The site on this target, a DNA mimic protein DMP19 C-terminal domain-containing protein, posed a mixed chemical problem. Acidic side chains and amides needed polar partners if they were to be buried, while the tryptophans and tyrosines among them offered broad surfaces for nonpolar packing. The binder, an antibody Fv, had to accommodate both. Nothing here was measured in the laboratory: the structures and the effects on binding were all predicted by computation.

Target sequence: MAQEYPASYDAVSEKYEAVGFSNLSEKEQAIYTIWWLEAEVNNGGFHQYFWNSSGDHAAFALKSLNNIGATKTASLLQQAIDVAFNGKLPESRLERQNHLKIDEVSKMDKLGDLDSEFYEYSENFYEMLDAYVAK

Starting design: VH: QVQLQESGPGLVKPSQTLSLTCSFSGFSLSTAGVDVGWIRQPSGKGLEWLAHIIYNNGKRYNPSLKSRLTISKDTSKNQVSLKITSVTAADTAVYFCARYDGDFRKIDSWGQGTLVTVSS VL: DIQMTQSTSSLSASVGDRVTITCRASQSIHGFLNWYQQKPGKAVKLLIYWASDLQSGVPSRFSGSGSGTDYTLTISSLQQEDFATYFCQQTLRFPYTFGQGTKLEIK

Predicted complex (target, then binder):
């Protein structure tokens, strides 16, 4: 079943452009980081998510998924971090990109398996996010 | 020079399996951010994305046909294949293979297309 | 699925005209919108990606604009070779759906 985007993402995205990530509220950060996690994994898998600037917020996305109760999705993201980075999320995008060279076929296959699990959308995390934000 | 070429049976009888092969050159399936997929166009109608293989072997299928589709790759032959089971007249179309650039979210190269007709 | 609508299926114009072709998404697609050109006997050609970015090798008379649900392709001065069918496509969510196409014909 396809998930609908939170209606509030458009407003958060505009605010992000004006004031930057650190000046968003915790709930706004959850909206922003979960939206980009989903958008990037949907398009090009966890590899794309970590390769692009969206991966700068992977730790926040993981924390937010747990906070909203999306534990299956949080587990997939944690497993992806474990596969890609041996459990230590690099501090910089350049370091992430260095770990993500595609000549490591076993790593890429494992990330592809996690992508396939994500694509089942077995957990409606946007509905959980909306409930969290409403509190 | 990036080139993609579709190969298919031309004519398939109803209820059979349609098999398509995309042979490509000028890039590798092991290139980050580069996917190969299948799009079809029934005569006089719009384009429909069917399936693609993500560069890390992840697979996506259009939900409307998901149970009938199987996509696979052979990296050593620079080929991507699609099977569509239980075909009907509704599967008559021109079938394109395409290179999708996930970084820029665009199809930057298309094959010329191959016509497949489903007819008894 | 995100539905893409090109409400005009056919458009007549003369060489030199300014032409606009519209595309509407069933929900906000945040600028993840491409334009393609299809001519009989030729490979489909990408013109515009990310709503407004011109693909390398595409003439500058082509431009794209829009946001949210409403997008346009503009040809500023129509040339003989521009008579073709034009498709929009969203790339926010798989399946990456296309509009039905707008055929641009010589008046």
């Amino acid at each position: 079943m396809a998930q609908e985007y939170p209606a509030s993402y458009d407003a958060v995205s505009e605010k992000y452009e004006a004031v930057g990530f650190s000046n968003l509220s915790e709930k706004e950060q959850a909206i922003y980081t979960i939206w980009w996690l989903e958008a990037e994994v949907n398009n090009g898998g966890f590899h794309q998510y970590f390769w692009n600037s969206s991966g700068d917020h992977a730790a926040f996305a993981l924390k937010s998924l747990n906070n909203i109760g999306a534990t299956k999705t949080a587990s997939l993201l944690q497993q992806a971090i474990d596969v890609a980075f041996n459990g230590k999320l690099p501090e910089s995008r350049l370091e992430r990109q260095n770990h993500l060279k595609i000549d490591e076929v076993s790593k890429m296959d494992k990330l592809g398996d996690l992508d396939s699990e994500f694509y089942e959308y077995s957990e409606n995390f946007y509905e959980m996010l909306d409930a969290y934000v409403a509190k | 020079q990036v080139q993609l070429q579709e190969s298919g049976p031309g004519l398939v009888k109803p209820s059979q399996t349609l098999s398509l092969t995309c042979s490509f050159s000028g890039f590798s399936l092991s290139t980050a951010g580069v996917d190969v997929g299948w799009i079809r166009q029934p005569s006089g109608k719009g384009l429909e994305w069917l399936a693609h293989i993500i560069y890390n072997n992840g697979k996506r299928y259009n939900p409307s046909l998901k149970s009938r589709l199987t996509i696979s790759k052979d990296t050593s032959k620079n080929q991507v294949s699609l099977k569509i089971t239980s075909v009907t007249a509704a599967d008559t179309a021109v079938y394109f293979c395409a290179r999708y650039d996930g970084d820029f979210r665009k199809i930057d190269s298309w094959g010329q297309g191959t016509l497949v007709t489903v007819s008894s | 699925d995100i539905q893409m609508t090109q409400s005009t299926s056919s458009l007549s114009a003369s060489v030199g005209d300014r032409v606009t072709i519209t595309c509407r998404a069933s929900q906000s697609i945040h600028g993840f919108l491409n334009w393609y050109q299809q001519k009989p006997g030729k490979a489909v050609k990408l013109l515009i990606y990310w709503a407004s970015d011109l693909q390398s090798g595409v003439p500058s008379r082509f431009s794209g604009s829009g946001s949210g649900t409403d997008y346009t392709l503009t040809i500023s001065s129509l040339q003989q070779e521009d008579f073709a069918t034009y498709f929009c496509q969203q790339t926010l969510r798989f399946p990456y759906t296309f509009g039905q196409g707008t055929k641009l014909e010589i008046k």

Residues are numbered sequentially along each chain, not by an antibody scheme. Each mutant was made from, and compared with, the working design, meaning the best one up to that point.

## Mutant 1

Heavy-chain S30W and I54L, together with light-chain H30F, left predicted affinity about the same. The CDR-H1 tryptophan lay against target I102, V105 and M108, where serine had only grazed I102, and the CDR-H2 leucine exchanged packing on target Y119 for G44. In CDR-L1, phenylalanine kept histidine's contacts with target Y9 and W35 and added Y5, but could only rest against D10 instead of hydrogen bonding to it. Gains and losses may have cancelled. None of the replacements was kept.

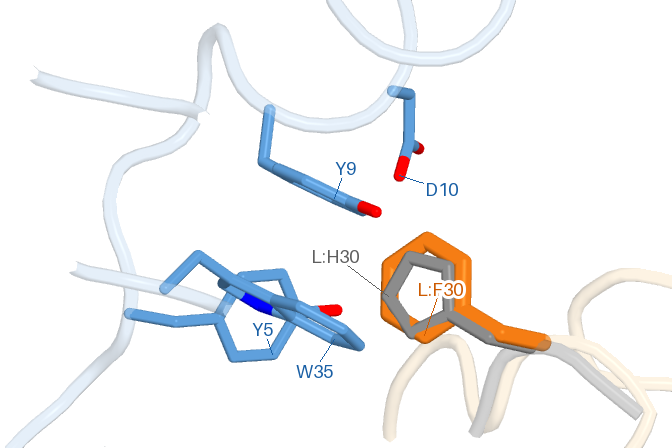
Light-chain H30F beside target Y5, Y9, D10 and W35, with the old side chain gray, the new one orange and target residues blue. Dashes in these pictures mark polar contacts in a single prediction; only those that persist from model to model count as bonds in the text.

## Mutant 2

Heavy-chain I54Y alone made no appreciable difference to predicted affinity. Isoleucine had packed against target Y119, whereas tyrosine hydrogen bonded to Y119 and the N43 backbone and lay over G44. The new bonds may only have repaid the cost of taking polar groups out of water. The starting sequence remained the working design.

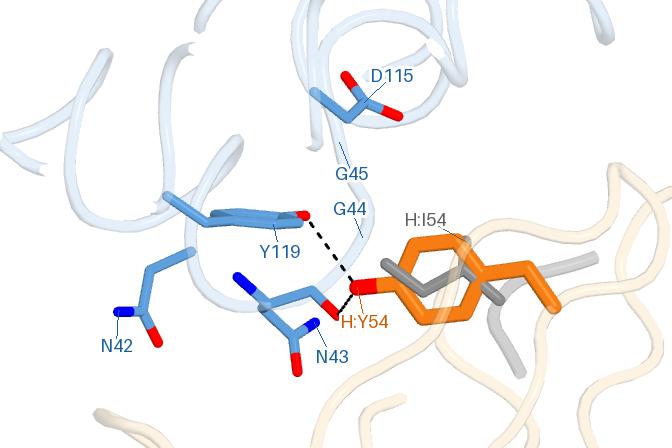
Heavy-chain I54Y with target N43, G44, Y119 and their neighbors.

## Mutant 3

With heavy-chain G102F, predicted affinity rose. This CDR-H3 glycine had made a backbone hydrogen bond to target N43, which phenylalanine gave up in favor of packing against Q48. The ring probably covered surface that glycine could not reach, and it may also have made the loop less flexible. The replacement was carried forward.

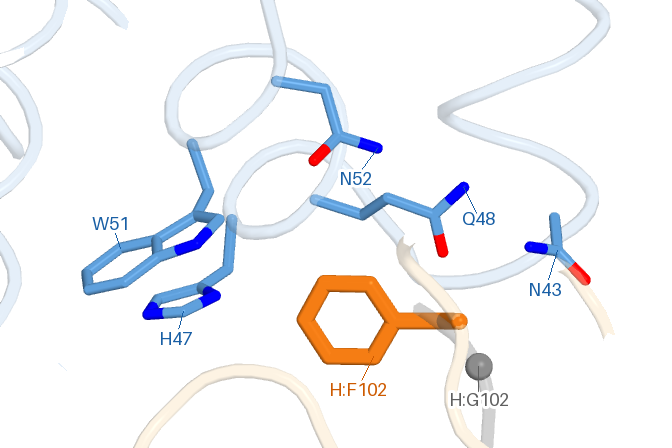
Heavy-chain G102F among target N43, H47, Q48, W51 and N52.

## Mutant 4

Combining heavy-chain R105Q with light-chain S28F and R93Y was expected to reduce affinity sharply. Heavy-chain R105, in CDR-H3, had formed a salt bridge with target E40, bonded to the A39 backbone and touched N43. Light-chain R93, in CDR-L3, had paired with target E38 and bonded to Y5, while light-chain S28 had no consistent contact. The mutant could not be placed reliably, so its contacts were unknown. Removing two positive partners from an acidic patch was a plausible cause, and the mutant was dropped.

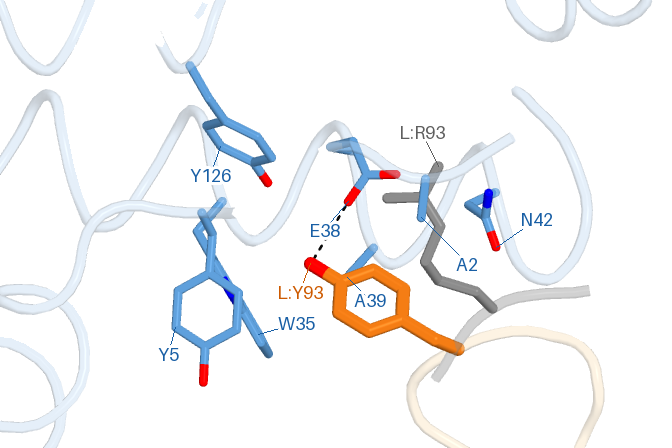
Light-chain R93Y with nearby target residues including Y5, W35, E38 and N42.

## Mutant 5

Heavy-chain R60A and R105L plus light-chain F32I made predicted affinity fall steeply. Heavy-chain R60 had bonded to the target N42 backbone and leaned on Y119, heavy-chain R105 had paired with target E40, and light-chain F32 had met target W36. The smaller aliphatic replacements offered neither the charges nor the ring. No trustworthy model of the complex emerged, and the blame could not be divided among them. The working design stood.

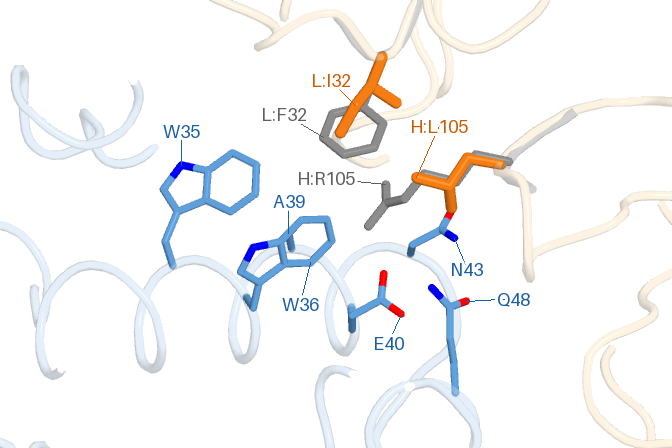
Heavy-chain R105L and light-chain F32I, laid onto the earlier design's pose, near target W35, W36, A39, E40 and N43.

## Mutant 6

After heavy-chain A32S, F102G and D103I, predicted affinity fell. Serine lost alanine's packing against target W51, and glycine met target Q48 with a backbone hydrogen bond instead of a ring. Isoleucine gave up aspartate's salt bridge to target R93 and only brushed Q48, W51 and N52. Undoing the gain of mutant 3 probably contributed, though the other two losses could also have mattered. All three replacements were discarded.

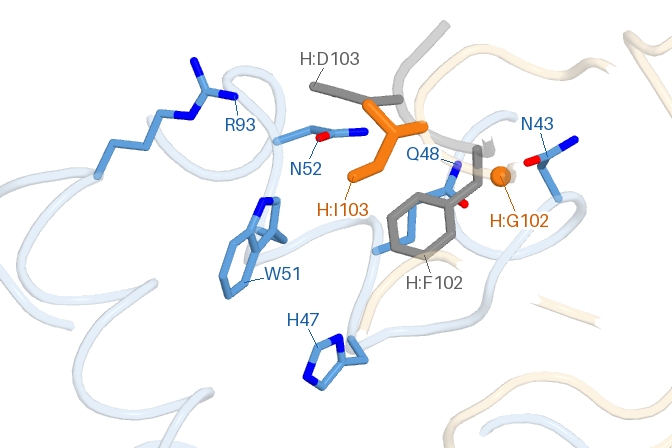
Heavy-chain F102G and D103I with target residues including Q48, W51, N52 and R93.

## Mutant 7

The heavy-chain pair G33P and I54Y was expected to enhance affinity. Proline gave CDR-H1 a contact with target W51 that glycine had lacked. Tyrosine settled against target G44, which isoleucine now scarcely reached, and bonded to Y119. Elsewhere, heavy-chain F102 and light-chain T91 gained backbone hydrogen bonds to target N52 and N43, respectively, while heavy-chain Y55 and light-chain Y96 lost bonds to target H47 and N43.

Since I54Y had been neutral in the starting design, the gain may have come from the proline or from the new combination, but G33P was never tested alone. Both entered the working design.

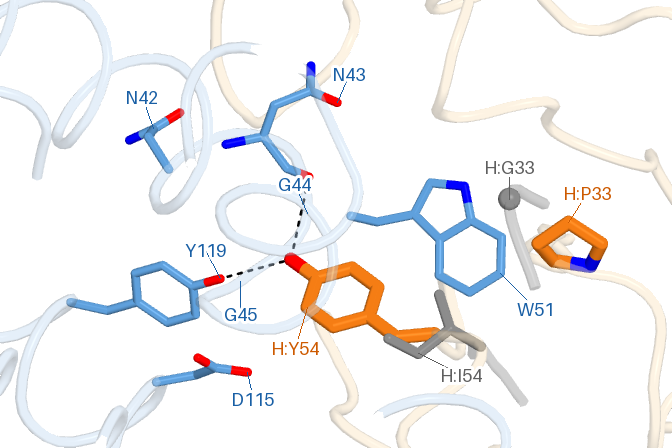
Heavy-chain I54Y and G33P with target residues including N43, G44, W51 and Y119.

## Mutant 8

The single replacement heavy-chain F102D caused a large fall in predicted affinity. Phenylalanine had by now nestled against target H47, Q48 and W51, whereas aspartate hardly reached W51 and N52. Heavy-chain F104 picked up packing on target Q48 and W51, but the salt bridge from heavy-chain D103 to target R93 disappeared, as did hydrogen bonds to target Y119 and N43. A short, charged side chain apparently could not substitute for the ring on this partly aromatic patch, so phenylalanine stayed.

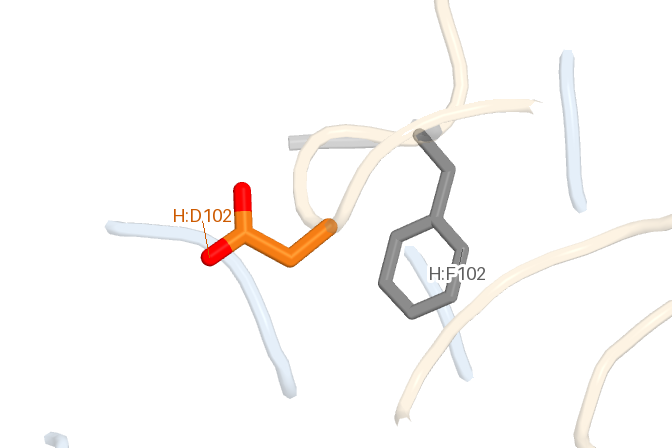
Heavy-chain F102D, with the old binder laid onto the new pose and no target residue close enough to be drawn.

## Mutant 9

Heavy-chain Y54R and N56T with light-chain F32Y were expected to reduce affinity greatly. Arginine bonded to target Q48 and the G44 backbone instead of Y119. Threonine touched target H47 and M108 but lacked asparagine's hydrogen bond to D115, and the light-chain tyrosine met target W36 as phenylalanine had. The whole binder also shifted, separating heavy-chain P33 from target W51 and breaking the bond from heavy-chain Y100 to target N43. Lost CDR-H2 anchoring may have allowed that movement. Nothing was carried forward.

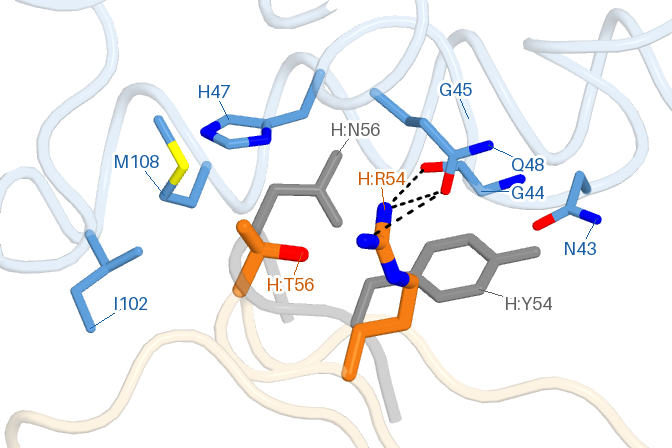
Heavy-chain Y54R and N56T near target G44, H47, Q48 and M108.

## Mutant 10

Heavy-chain G58S, D103E and R105W together raised predicted affinity. Serine added a CDR-H2 hydrogen bond to target D115, where glycine had merely skimmed G112. The longer glutamate preserved the salt bridge to target R93 and also reached W51, with both packing and a hydrogen bond. Tryptophan surrendered arginine's salt bridge to target E40 but hydrogen bonded to that residue while spreading across W36, A39, E40 and N43.

A positive charge at heavy-chain 105 therefore seemed dispensable when a broad ring with a donor took its place. No single replacement could be credited, and all three were kept.

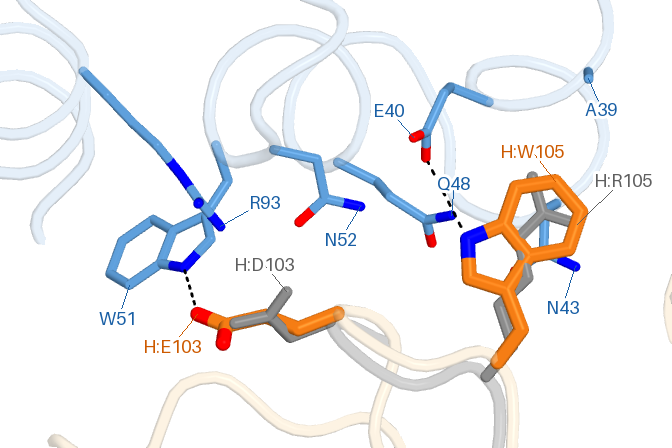
Heavy-chain R105W and D103E with target residues including A39, E40, N43, W51 and R93.

## Mutant 11

With heavy-chain Y54L, F102P and W105Y, predicted affinity fell a long way. Leucine still touched target G44 but could not bond to Y119 or the N43 backbone. Proline engaged only target Q48, leaving phenylalanine's contacts with H47, W51 and N52 unmade. Tyrosine kept the bond to target E40 without covering W36 and A39. Each site lost some contact, which probably added up, and the working design was unchanged.

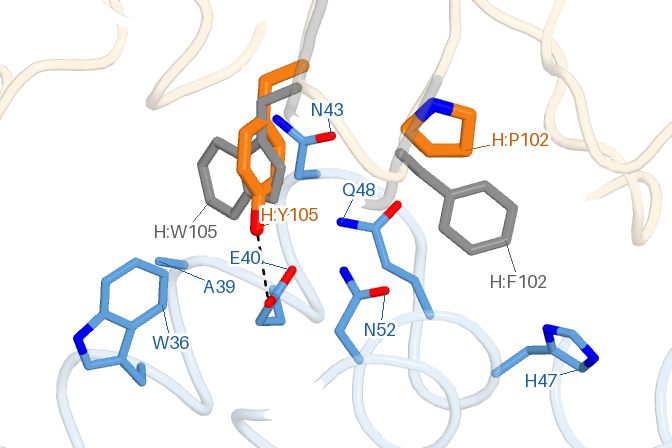
Heavy-chain W105Y and F102P near target W36, A39, E40, N43, H47 and Q48.

## Mutant 12

Heavy-chain L29T and W105Q plus light-chain F32V were expected to reduce affinity severely. Heavy-chain position 29 had no stable target contact before or after, though an effect on loop shape was possible. Glutamine made only glancing contact with target E40, N43 and Q48, and valine lost phenylalanine's hold on target W35 and W36. Both rings that had met target W36 were thus gone, a likely reason for the decline. The mutant was set aside.

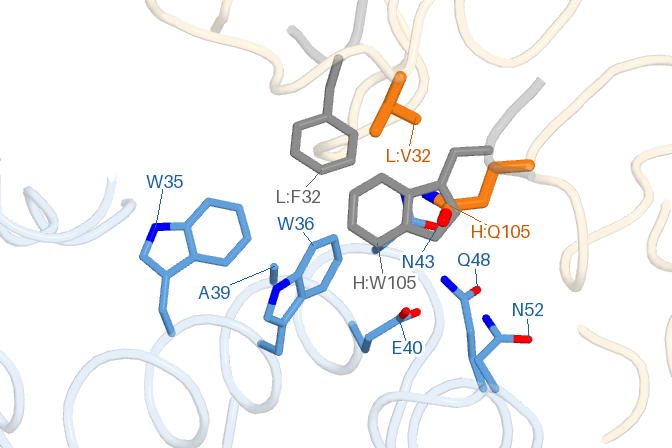
Heavy-chain W105Q and light-chain F32V with target residues including W35, W36, E40 and N43.

## Mutant 13

Pairing heavy-chain W105Y with light-chain R93S lowered predicted affinity. Tyrosine held on to target E40 but lost tryptophan's packing against W36, A39 and N43. Serine bonded to target N42, in place of arginine's salt bridge with E38 and hydrogen bonds to Y5 and Y121. Either the smaller ring or the missing charge could have been responsible, and neither replacement was retained.

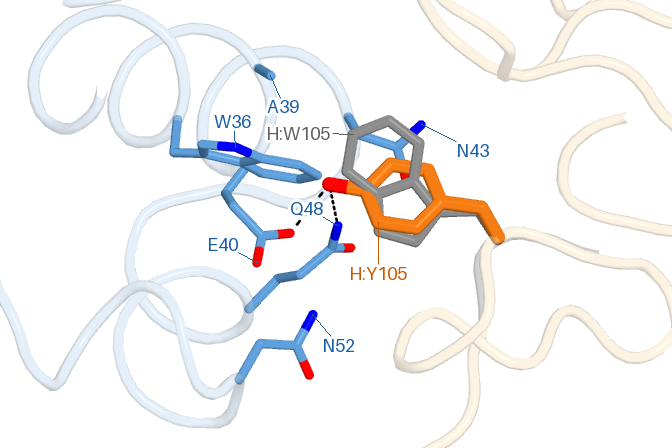
Heavy-chain W105Y beside target W36, A39, E40 and N43.

## Mutant 14

Heavy-chain F102G and E103G brought a steep fall in predicted affinity. The old side chains had covered target H47, Q48 and W51 and paired with target R93. Adjacent glycines removed both and probably loosened CDR-H3, although the mutant's position was too uncertain for new contacts to be assigned. It was not adopted.

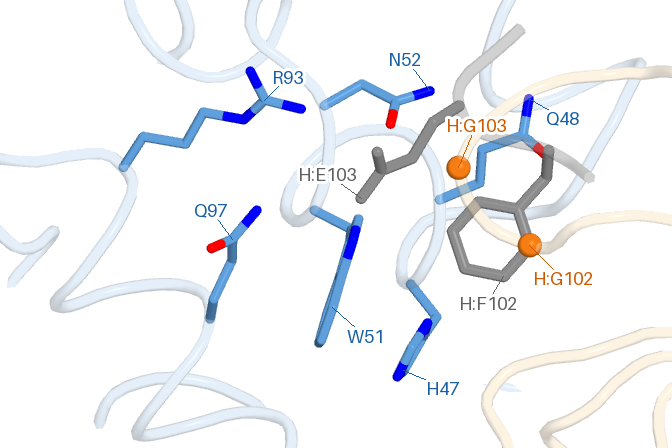
Heavy-chain F102G and E103G with target H47, Q48, W51, N52, R93 and Q97.

## The final design and the target's preferences

The best design overall was mutant 10, with predicted affinity far above the start and a confidently modelled interface. It carried heavy-chain G33P, I54Y, G58S, G102F, D103E and R105W, and an unchanged light chain.

Final design: VH: QVQLQESGPGLVKPSQTLSLTCSFSGFSLSTAPVDVGWIRQPSGKGLEWLAHIYYNNSKRYNPSLKSRLTISKDTSKNQVSLKITSVTAADTAVYFCARYDFEFWKIDSWGQGTLVTVSS VL: DIQMTQSTSSLSASVGDRVTITCRASQSIHGFLNWYQQKPGKAVKLLIYWASDLQSGVPSRFSGSGSGTDYTLTISSLQQEDFATYFCQQTLRFPYTFGQGTKLEIK

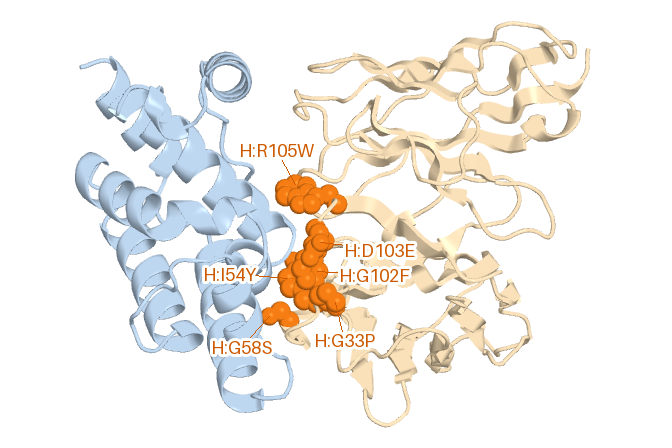
The whole final complex, with the target pale blue, the binder pale orange and side chains that differ from the start as orange spheres.

The predictions favored broad rings backed by well-placed polar partners. The clearest case was phenylalanine at heavy-chain 102, against target H47, Q48 and W51, because single replacements tested it directly. Grouped replacements suggested tryptophan at heavy-chain 105 to cover target W36 and bond to E40, an acid at heavy-chain 103 for target R93, and proline at heavy-chain 33 beside target W51.

Around that core, the favored design used heavy-chain Y54, N56 and S58 to hydrogen bond with target Y119 and D115, and heavy-chain R60 and Y100 to engage target N42 and N43. It also retained light-chain F32 against target W35 and W36, and light-chain R93 opposite target E38.

The predictions disfavored aspartate or glycine at heavy-chain 102. They also went against combinations that shrank the rings around target W36, removed the charged partners of target E38 or R93, or gave up the CDR-H2 bonds to target Y119 and D115.